Student: The target is a toxin from Rhodobacterales, possibly just one domain of it: MPEIKFTNAARRDLKSIFTYSTRKWGQQQAKRYADQLFVHVEKIASDAVFSKNIPSTPRDLRQSSVGRHLIIFEQTDGQILIVRVLHEAMDITRHIGQSD

The starting nanobody, numbered sequentially along its chain, is: EVQLVESGGGLVQPGGSLRLSCAASGFDFVFLIIAWFRQAPGKEREFVAESRTPSSINYGASVVGRFTMSRDDSKNTVYLQMNSLRAEDTAVYYCAARDWLSDSTRYDYWGQGTLVTVSS

Modelled complex:
Amino acid sequence: MPEIKFTNAARRDLKSIFTYSTRKWGQQQAKRYADQLFVHVEKIASDAVFSKNIPSTPRDLRQSSVGRHLIIFEQTDGQILIVRVLHEAMDITRHIGQSD
Amino acid sequence: EVQLVESGGGLVQPGGSLRLSCAASGFDFVFLIIAWFRQAPGKEREFVAESRTPSSINYGASVVGRFTMSRDDSKNTVYLQMNSLRAEDTAVYYCAARDWLSDSTRYDYWGQGTLVTVSS
Repeated sequence: MPEIKFTNAARRDLKSIFTYSTRKWGQQQAKRYADQLFVHVEKIASDAVFSKNIPSTPRDLRQSSVGRHLIIFEQTDGQILIVRVLHEAMDITRHIGQSD
Repeated sequence: EVQLVESGGGLVQPGGSLRLSCAASGFDFVFLIIAWFRQAPGKEREFVAESRTPSSINYGASVVGRFTMSRDDSKNTVYLQMNSLRAEDTAVYYCAARDWLSDSTRYDYWGQGTLVTVSS
């Protein structure tokens, strides 16, 4: 299974999602949702879930849906880099390209 | 700072069972990868099991099929159920943790260890 890494932006996204989910649903439900996201990240790395290219980006990025979010990632030999975790309603191109 | 406390070690006969626990504090548990390692006297530390999520667990080849790791996020605790114990399982068992979101794959947080002795 490829090595899984996260950009600084993706790390911030995940922590913000957990904070928001905790406020909205309480800590136990937020933990369950965070687990769902992390399980999906592992499924991306094992090529066990649907994903598709994001057209018209300067990087060779892919996306995969889980819950109310899109996981934006880059795949290279031996590595999956999680670039962002965006709410499904967000404009992907507006939010891609933020530096680590 | 992350703190890890192991418990449940002891003396057991070959073929017996033990359950180890590791209680964690000082962080958001959901972001931690938690693992069990062991070290027998005079030997290098050996990977035993690792939990990335409650449903994603990897095992070392020497223990697969005999040991079961589990994770209870509501109690900030991981467990190691050790069945069919053998003399070569005698070791100090350590709980270790790392931040899944970190770039480093090094386990930076370690418990004190709990001794398991398998002897007839």

Tutor: Every structure and outcome here is a computed prediction, not a laboratory measurement.

Student: Is complex formation favoured or disfavoured by L101H in the binder?

Tutor: Strongly disfavoured, the prediction says. Leu101 in CDR3 rests against the target's Phe6, Arg11, Lys15 and Phe38, and its backbone hydrogen-bonds to Arg11. With histidine, no reliable pose emerges. A polar ring probably suits those phenylalanines less well than leucine does.

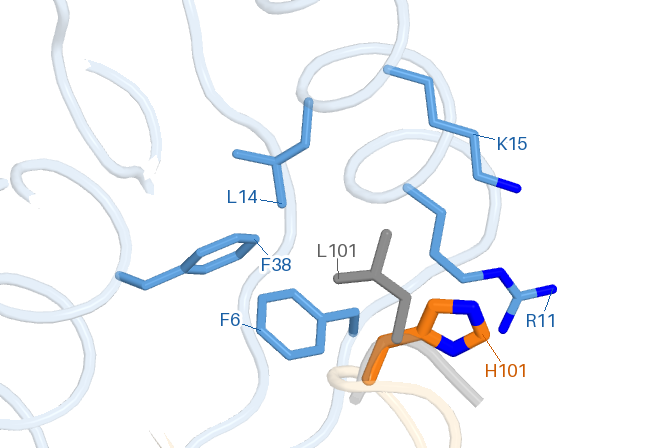
L101H overlaid on the earlier pose, with the old side chain gray, the new one orange, and target Phe6, Arg11, Lys15 and Phe38 blue. Throughout, dashed lines are the polar contacts of just the one model drawn; the text counts only contacts that most of the models share.

Student: Where does the D28I design stand relative to the starting one?

Tutor: Ahead in predicted binding, so it becomes the current lead. Asp28 in CDR1 only grazes the target's Phe18, whereas isoleucine packs against it. An aromatic face is plausibly better matched by a hydrocarbon than by a charge.

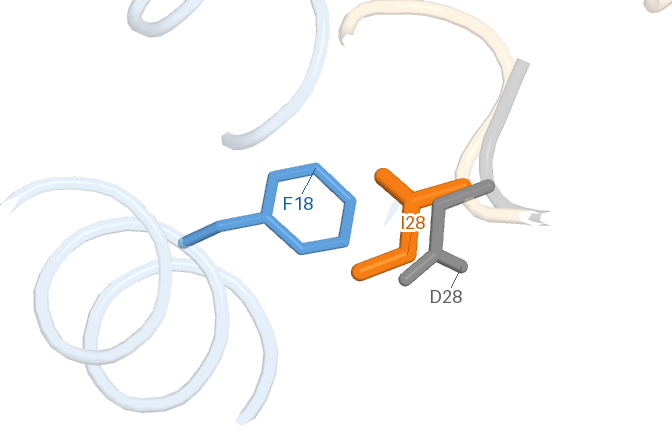
D28I beside target Phe18.

Student: Do N58S and T105P together improve binding, or are they a liability?

Tutor: They improve predicted binding, and both are carried forward. Neither position 58 in CDR2 nor 105 in CDR3 steadily touches the target, before or after, but the binder's Arg52 gains contact with target Glu42. The effect may be indirect, and this design cannot separate the two substitutions.

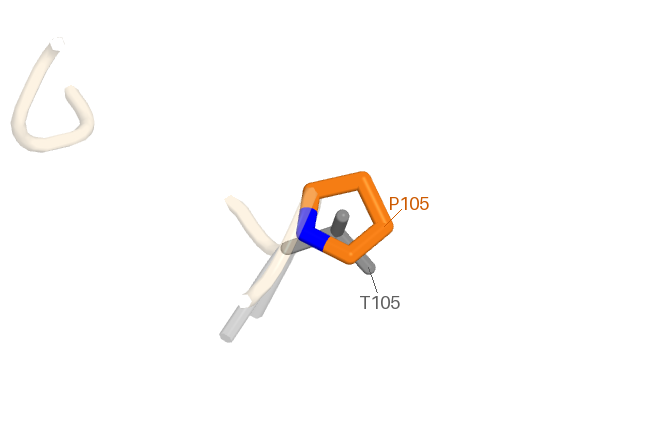
T105P, with no target residue close enough to draw.

Student: How does binding shift, if at all, with I28P?

Tutor: It shifts sharply downward in the prediction. Proline still meets target Phe18, but the binder's Phe31 loses target Lys15 while its Val30 picks up target Phe38. Proline's constrained backbone may reshape CDR1.

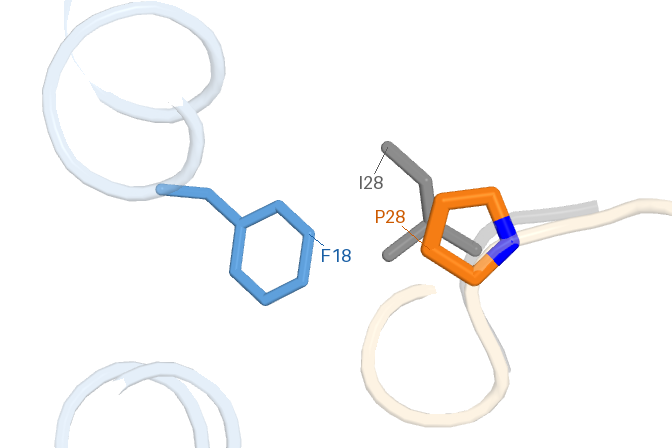
I28P beside target Phe18.

Student: What's the likely effect of L101Q?

Tutor: Likely a large loss in binding. Leucine's packing against target Phe6, Arg11 and Phe38 gives way to an uncertain pose. Glutamine is roughly as large but polar, which suggests, as histidine does, that this spot needs a nonpolar side chain.

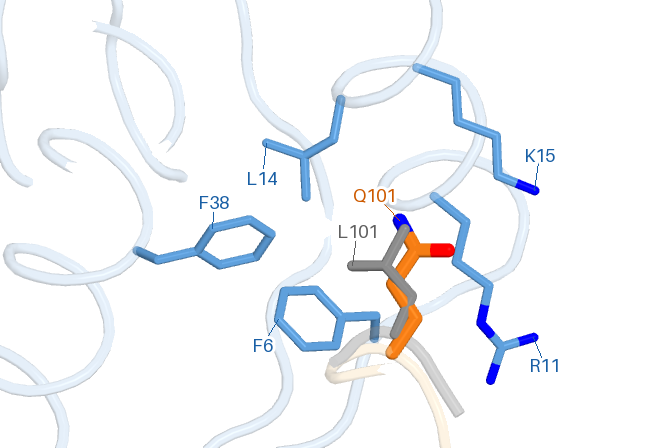
L101Q overlaid on the earlier pose, among target Phe6, Arg11, Lys15 and Phe38.

Student: Does V30R favour or disfavour the complex?

Tutor: It heavily disfavours the modelled complex. Val30 in CDR1 nestles among target Phe18, Lys31, Ala34 and Asp35, and with arginine the binder has no dependable placement. Asp35 could offer a salt bridge, but the long side chain probably lacks room.

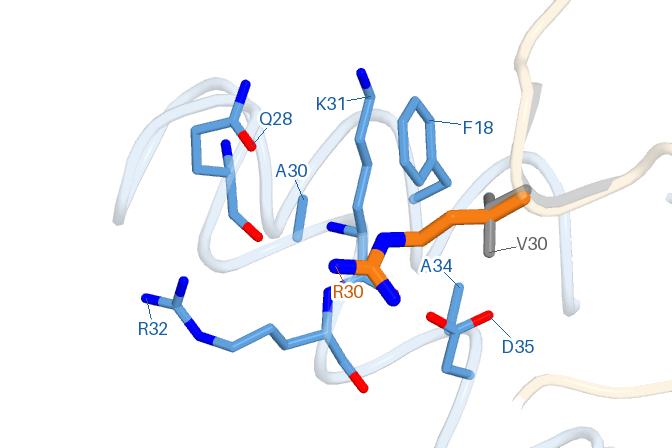
V30R overlaid on the earlier pose, near target Phe18, Lys31, Ala34 and Asp35.

Student: Where does F31L stand against the current lead?

Tutor: Far behind in predicted binding. Phe31 in CDR1 lies against target Lys15, Phe18 and Phe38, while the leucine design finds no convincing pose. Being hydrophobic seems insufficient here; the flat ring may be needed to fit against the two target phenylalanines.

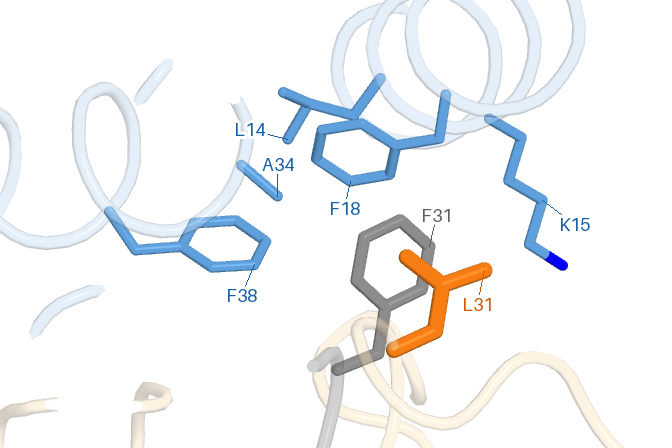
F31L near target Lys15, Phe18 and Phe38.

Student: Is V30I with S55Y an improvement or a liability?

Tutor: A serious liability, as modelled. Val30 contacts target Phe18, Lys31, Ala34 and Asp35, and Ser55 in CDR2 just brushes target Val39. With both enlarged, the pose becomes uncertain. Either could cause crowding, so neither takes the blame alone.

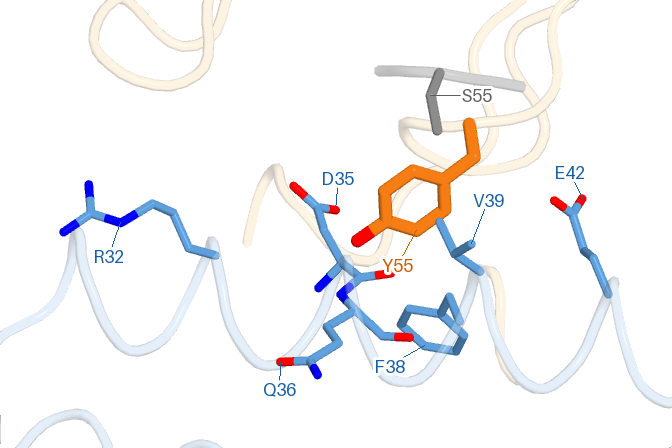
S55Y overlaid on the earlier pose, near target Asp35, Phe38, Val39 and Glu42.

Student: Does binding shift with S56V?

Tutor: Predicted binding falls steeply. Ser56 in CDR2 hydrogen-bonds to target Glu42. Valine still touches that glutamate but has no hydroxyl, so it probably covers a charged group without giving it a partner.

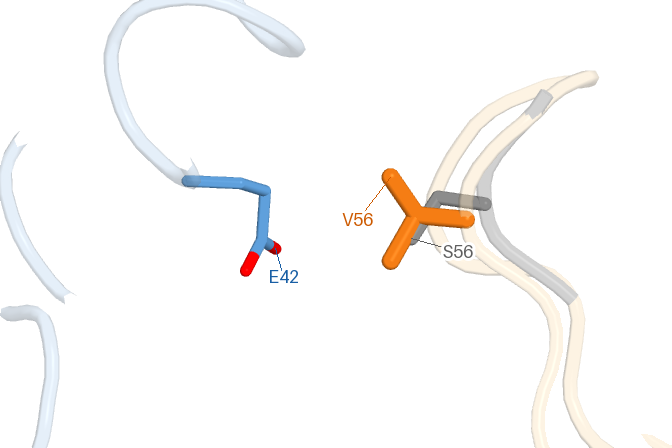
S56V beside target Glu42.

Student: What should I expect from I28V with T53I?

Tutor: Likely a large loss in binding. In the current lead, Ile28 packs against target Phe18, and Thr53 in CDR2 against target Phe38 and Val39. The new design cannot be placed reliably. Valine may cover too little, or isoleucine may crowd position 53; the pair leaves that open.

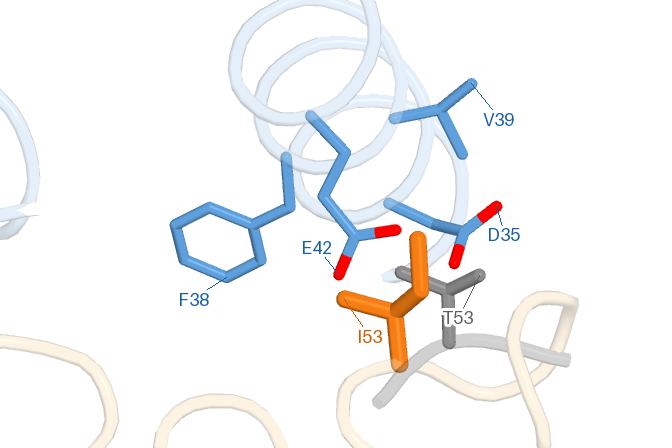
T53I near target Asp35, Phe38, Val39 and Glu42.

Student: Is complex formation favoured or disfavoured by L101Y?

Tutor: Strongly disfavoured in the prediction. No trustworthy pose replaces leucine's fit against target Phe6, Arg11 and Phe38. Tyrosine might seem a good partner for phenylalanines, but together with histidine and glutamine it points to a site wanting leucine's shape and purely hydrocarbon character.

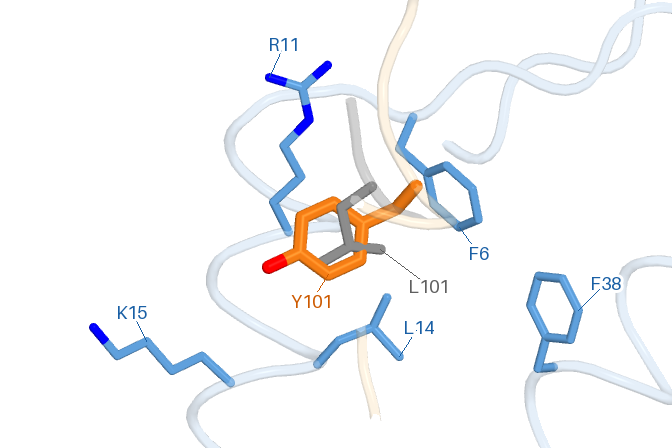
L101Y near target Phe6, Arg11, Lys15 and Phe38.

Student: How does F31Y compare with the current lead?

Tutor: Its predicted binding is far behind. Tyrosine keeps the ring that meets target Lys15, Phe18 and Phe38, yet the pose is no longer well defined. The added hydroxyl may lack space or a partner. With the leucine result, this suggests a close fit to phenylalanine itself.

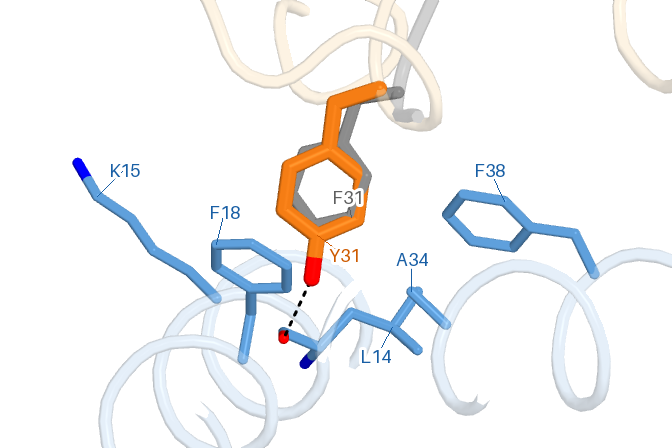
F31Y near target Lys15, Phe18 and Phe38.

Student: Does P54S help or hurt binding?

Tutor: It helps predicted binding, and this design becomes the current lead. Pro54 in CDR2 merely rests against target Asp35, while serine hydrogen-bonds to it through both backbone and side chain. Serine has the backbone NH and hydroxyl that proline lacks, which likely explains the gain.

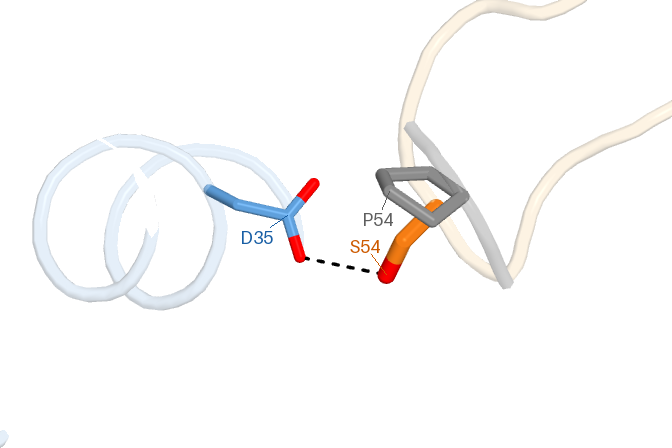
P54S beside target Asp35.

Student: Which way, if any, does binding move with V30L?

Tutor: Far downward, in the prediction. Leucine keeps valine's contacts with target Lys31 and Ala34 but loses Phe18 and Asp35. As with arginine, a longer side chain seems unable to settle where compact valine does.

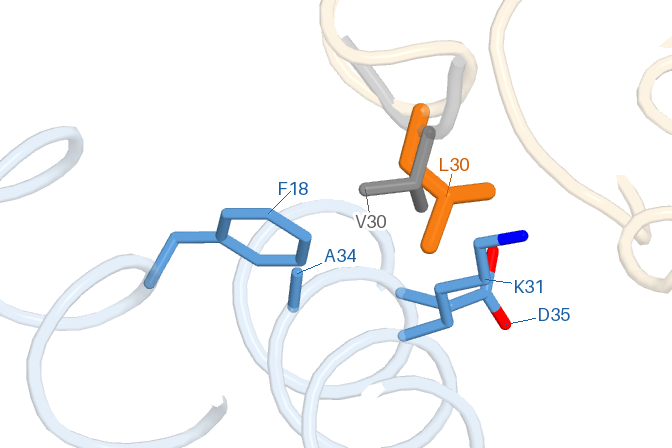
V30L near target Phe18, Lys31, Ala34 and Asp35.

Student: What's the likely effect of S58N?

Tutor: Likely no real change, so serine stays. Neither residue makes steady contact with the target. Since this restores the original asparagine, it hints that T105P mattered more in the earlier pair, although position 54 has changed in between.

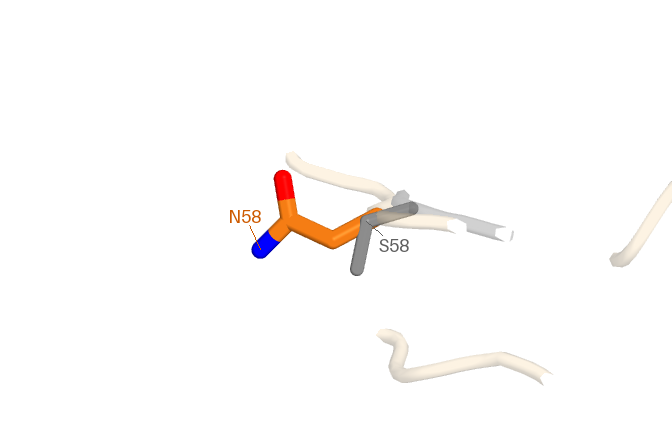
S58N, with no target residue within drawing range.

Student: Is the complex favoured or disfavoured by I57M?

Tutor: Neither; predicted formation is about the same, and the current lead keeps isoleucine. Position 57 in CDR2 has no lasting target contact with either residue, so exchanging hydrophobic side chains probably matters little.

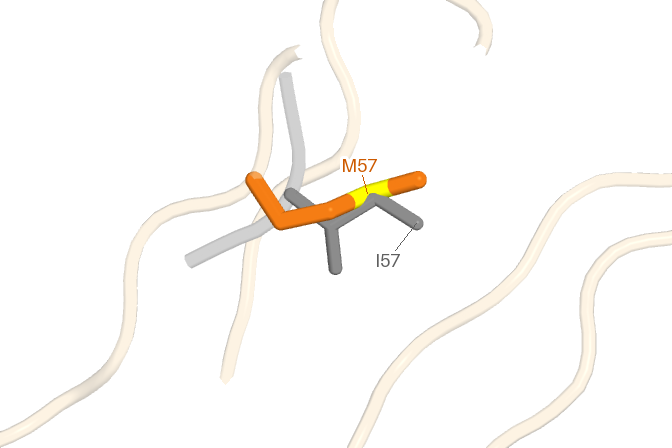
I57M, with no target residue near enough to show.

Student: Where does R106E stand relative to the current lead?

Tutor: Roughly level in predicted binding, and it is not carried forward. Neither arginine nor glutamate at this CDR3 position steadily engages the target, which presumably is why even a charge reversal is tolerated.

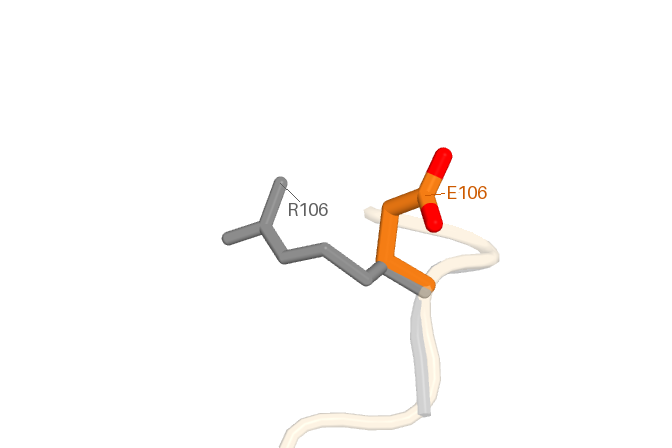
R106E, with no target residue close enough to appear.

Student: Does S54D improve binding, or is it a liability?

Tutor: It's a major predicted liability. Ser54 hydrogen-bonds to target Asp35, and with aspartate there is no credible pose. The substitution replaces a donor with a negative charge facing another negative charge, so repulsion is the likely cause.

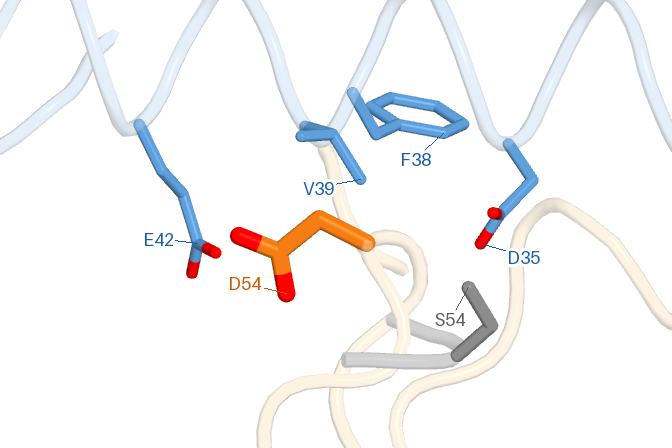
S54D overlaid on the earlier pose, near target Asp35, Phe38, Val39 and Glu42.

Student: How does binding shift, if at all, with I33K and S55T?

Tutor: It shifts upward in the prediction, and both are kept. Position 33 in CDR1 has no steady target contact either way, and Thr55 only skims target Val39, as serine does. The binder's Leu101 regains the contact with target Lys15 seen in the starting design. These contacts don't clearly explain the gain or show which substitution is responsible.

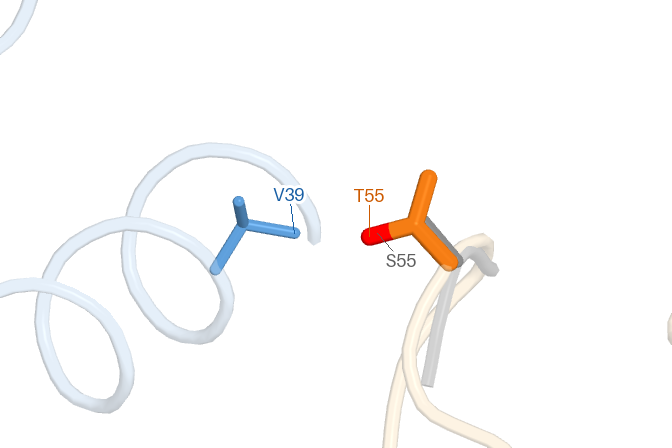
S55T beside target Val39.

Student: Which design is best overall?

Tutor: That last one, carrying D28I, I33K, P54S, S55T, N58S and T105P. Its predicted binding is far better than the starting design's, and its interface is modelled with confidence: EVQLVESGGGLVQPGGSLRLSCAASGFIFVFLKIAWFRQAPGKEREFVAESRTSTSISYGASVVGRFTMSRDDSKNTVYLQMNSLRAEDTAVYYCAARDWLSDSPRYDYWGQGTLVTVSS

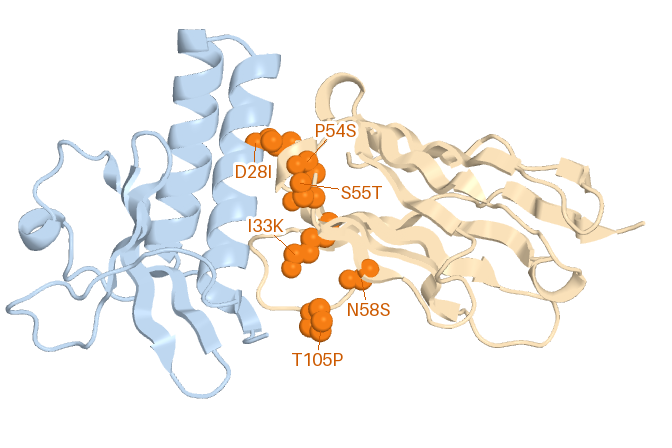
The final complex, with the target pale blue, the binder pale orange, and side chains that differ from the start as orange spheres.

Student: What does this target want from a binder?

Tutor: The predictions favour closely fitted hydrophobic side chains over the target's Phe6, Phe18 and Phe38. On the binder, that means isoleucine at 28, compact valine at 30, phenylalanine at 31 and leucine at 101. Binder Trp100 and Thr53 also pack against Phe38, though neither is tested alone.

Around that core, the predictions favour polar partners for the target's charges: small hydrogen-bond donors at binder positions 54 and 56, facing Asp35 and Glu42. The final model also has salt bridges from binder Arg52 to target Glu42 and from binder Asp103 to target Arg11, while framework Asp73 and Asn76 hydrogen-bond to target Lys31. None of those four binder residues is varied.

The predictions disfavour proline at binder position 28, longer side chains at 30, even conservative swaps at 31, and polar or aromatic replacements at 101. They also disfavour a negative charge at 54 and losing the hydroxyl at 56. Positions 57, 58 and 106 tolerate the substitutions tried, but changes with little direct contact can still raise predicted binding, so the surrounding loop residues deserve attention too.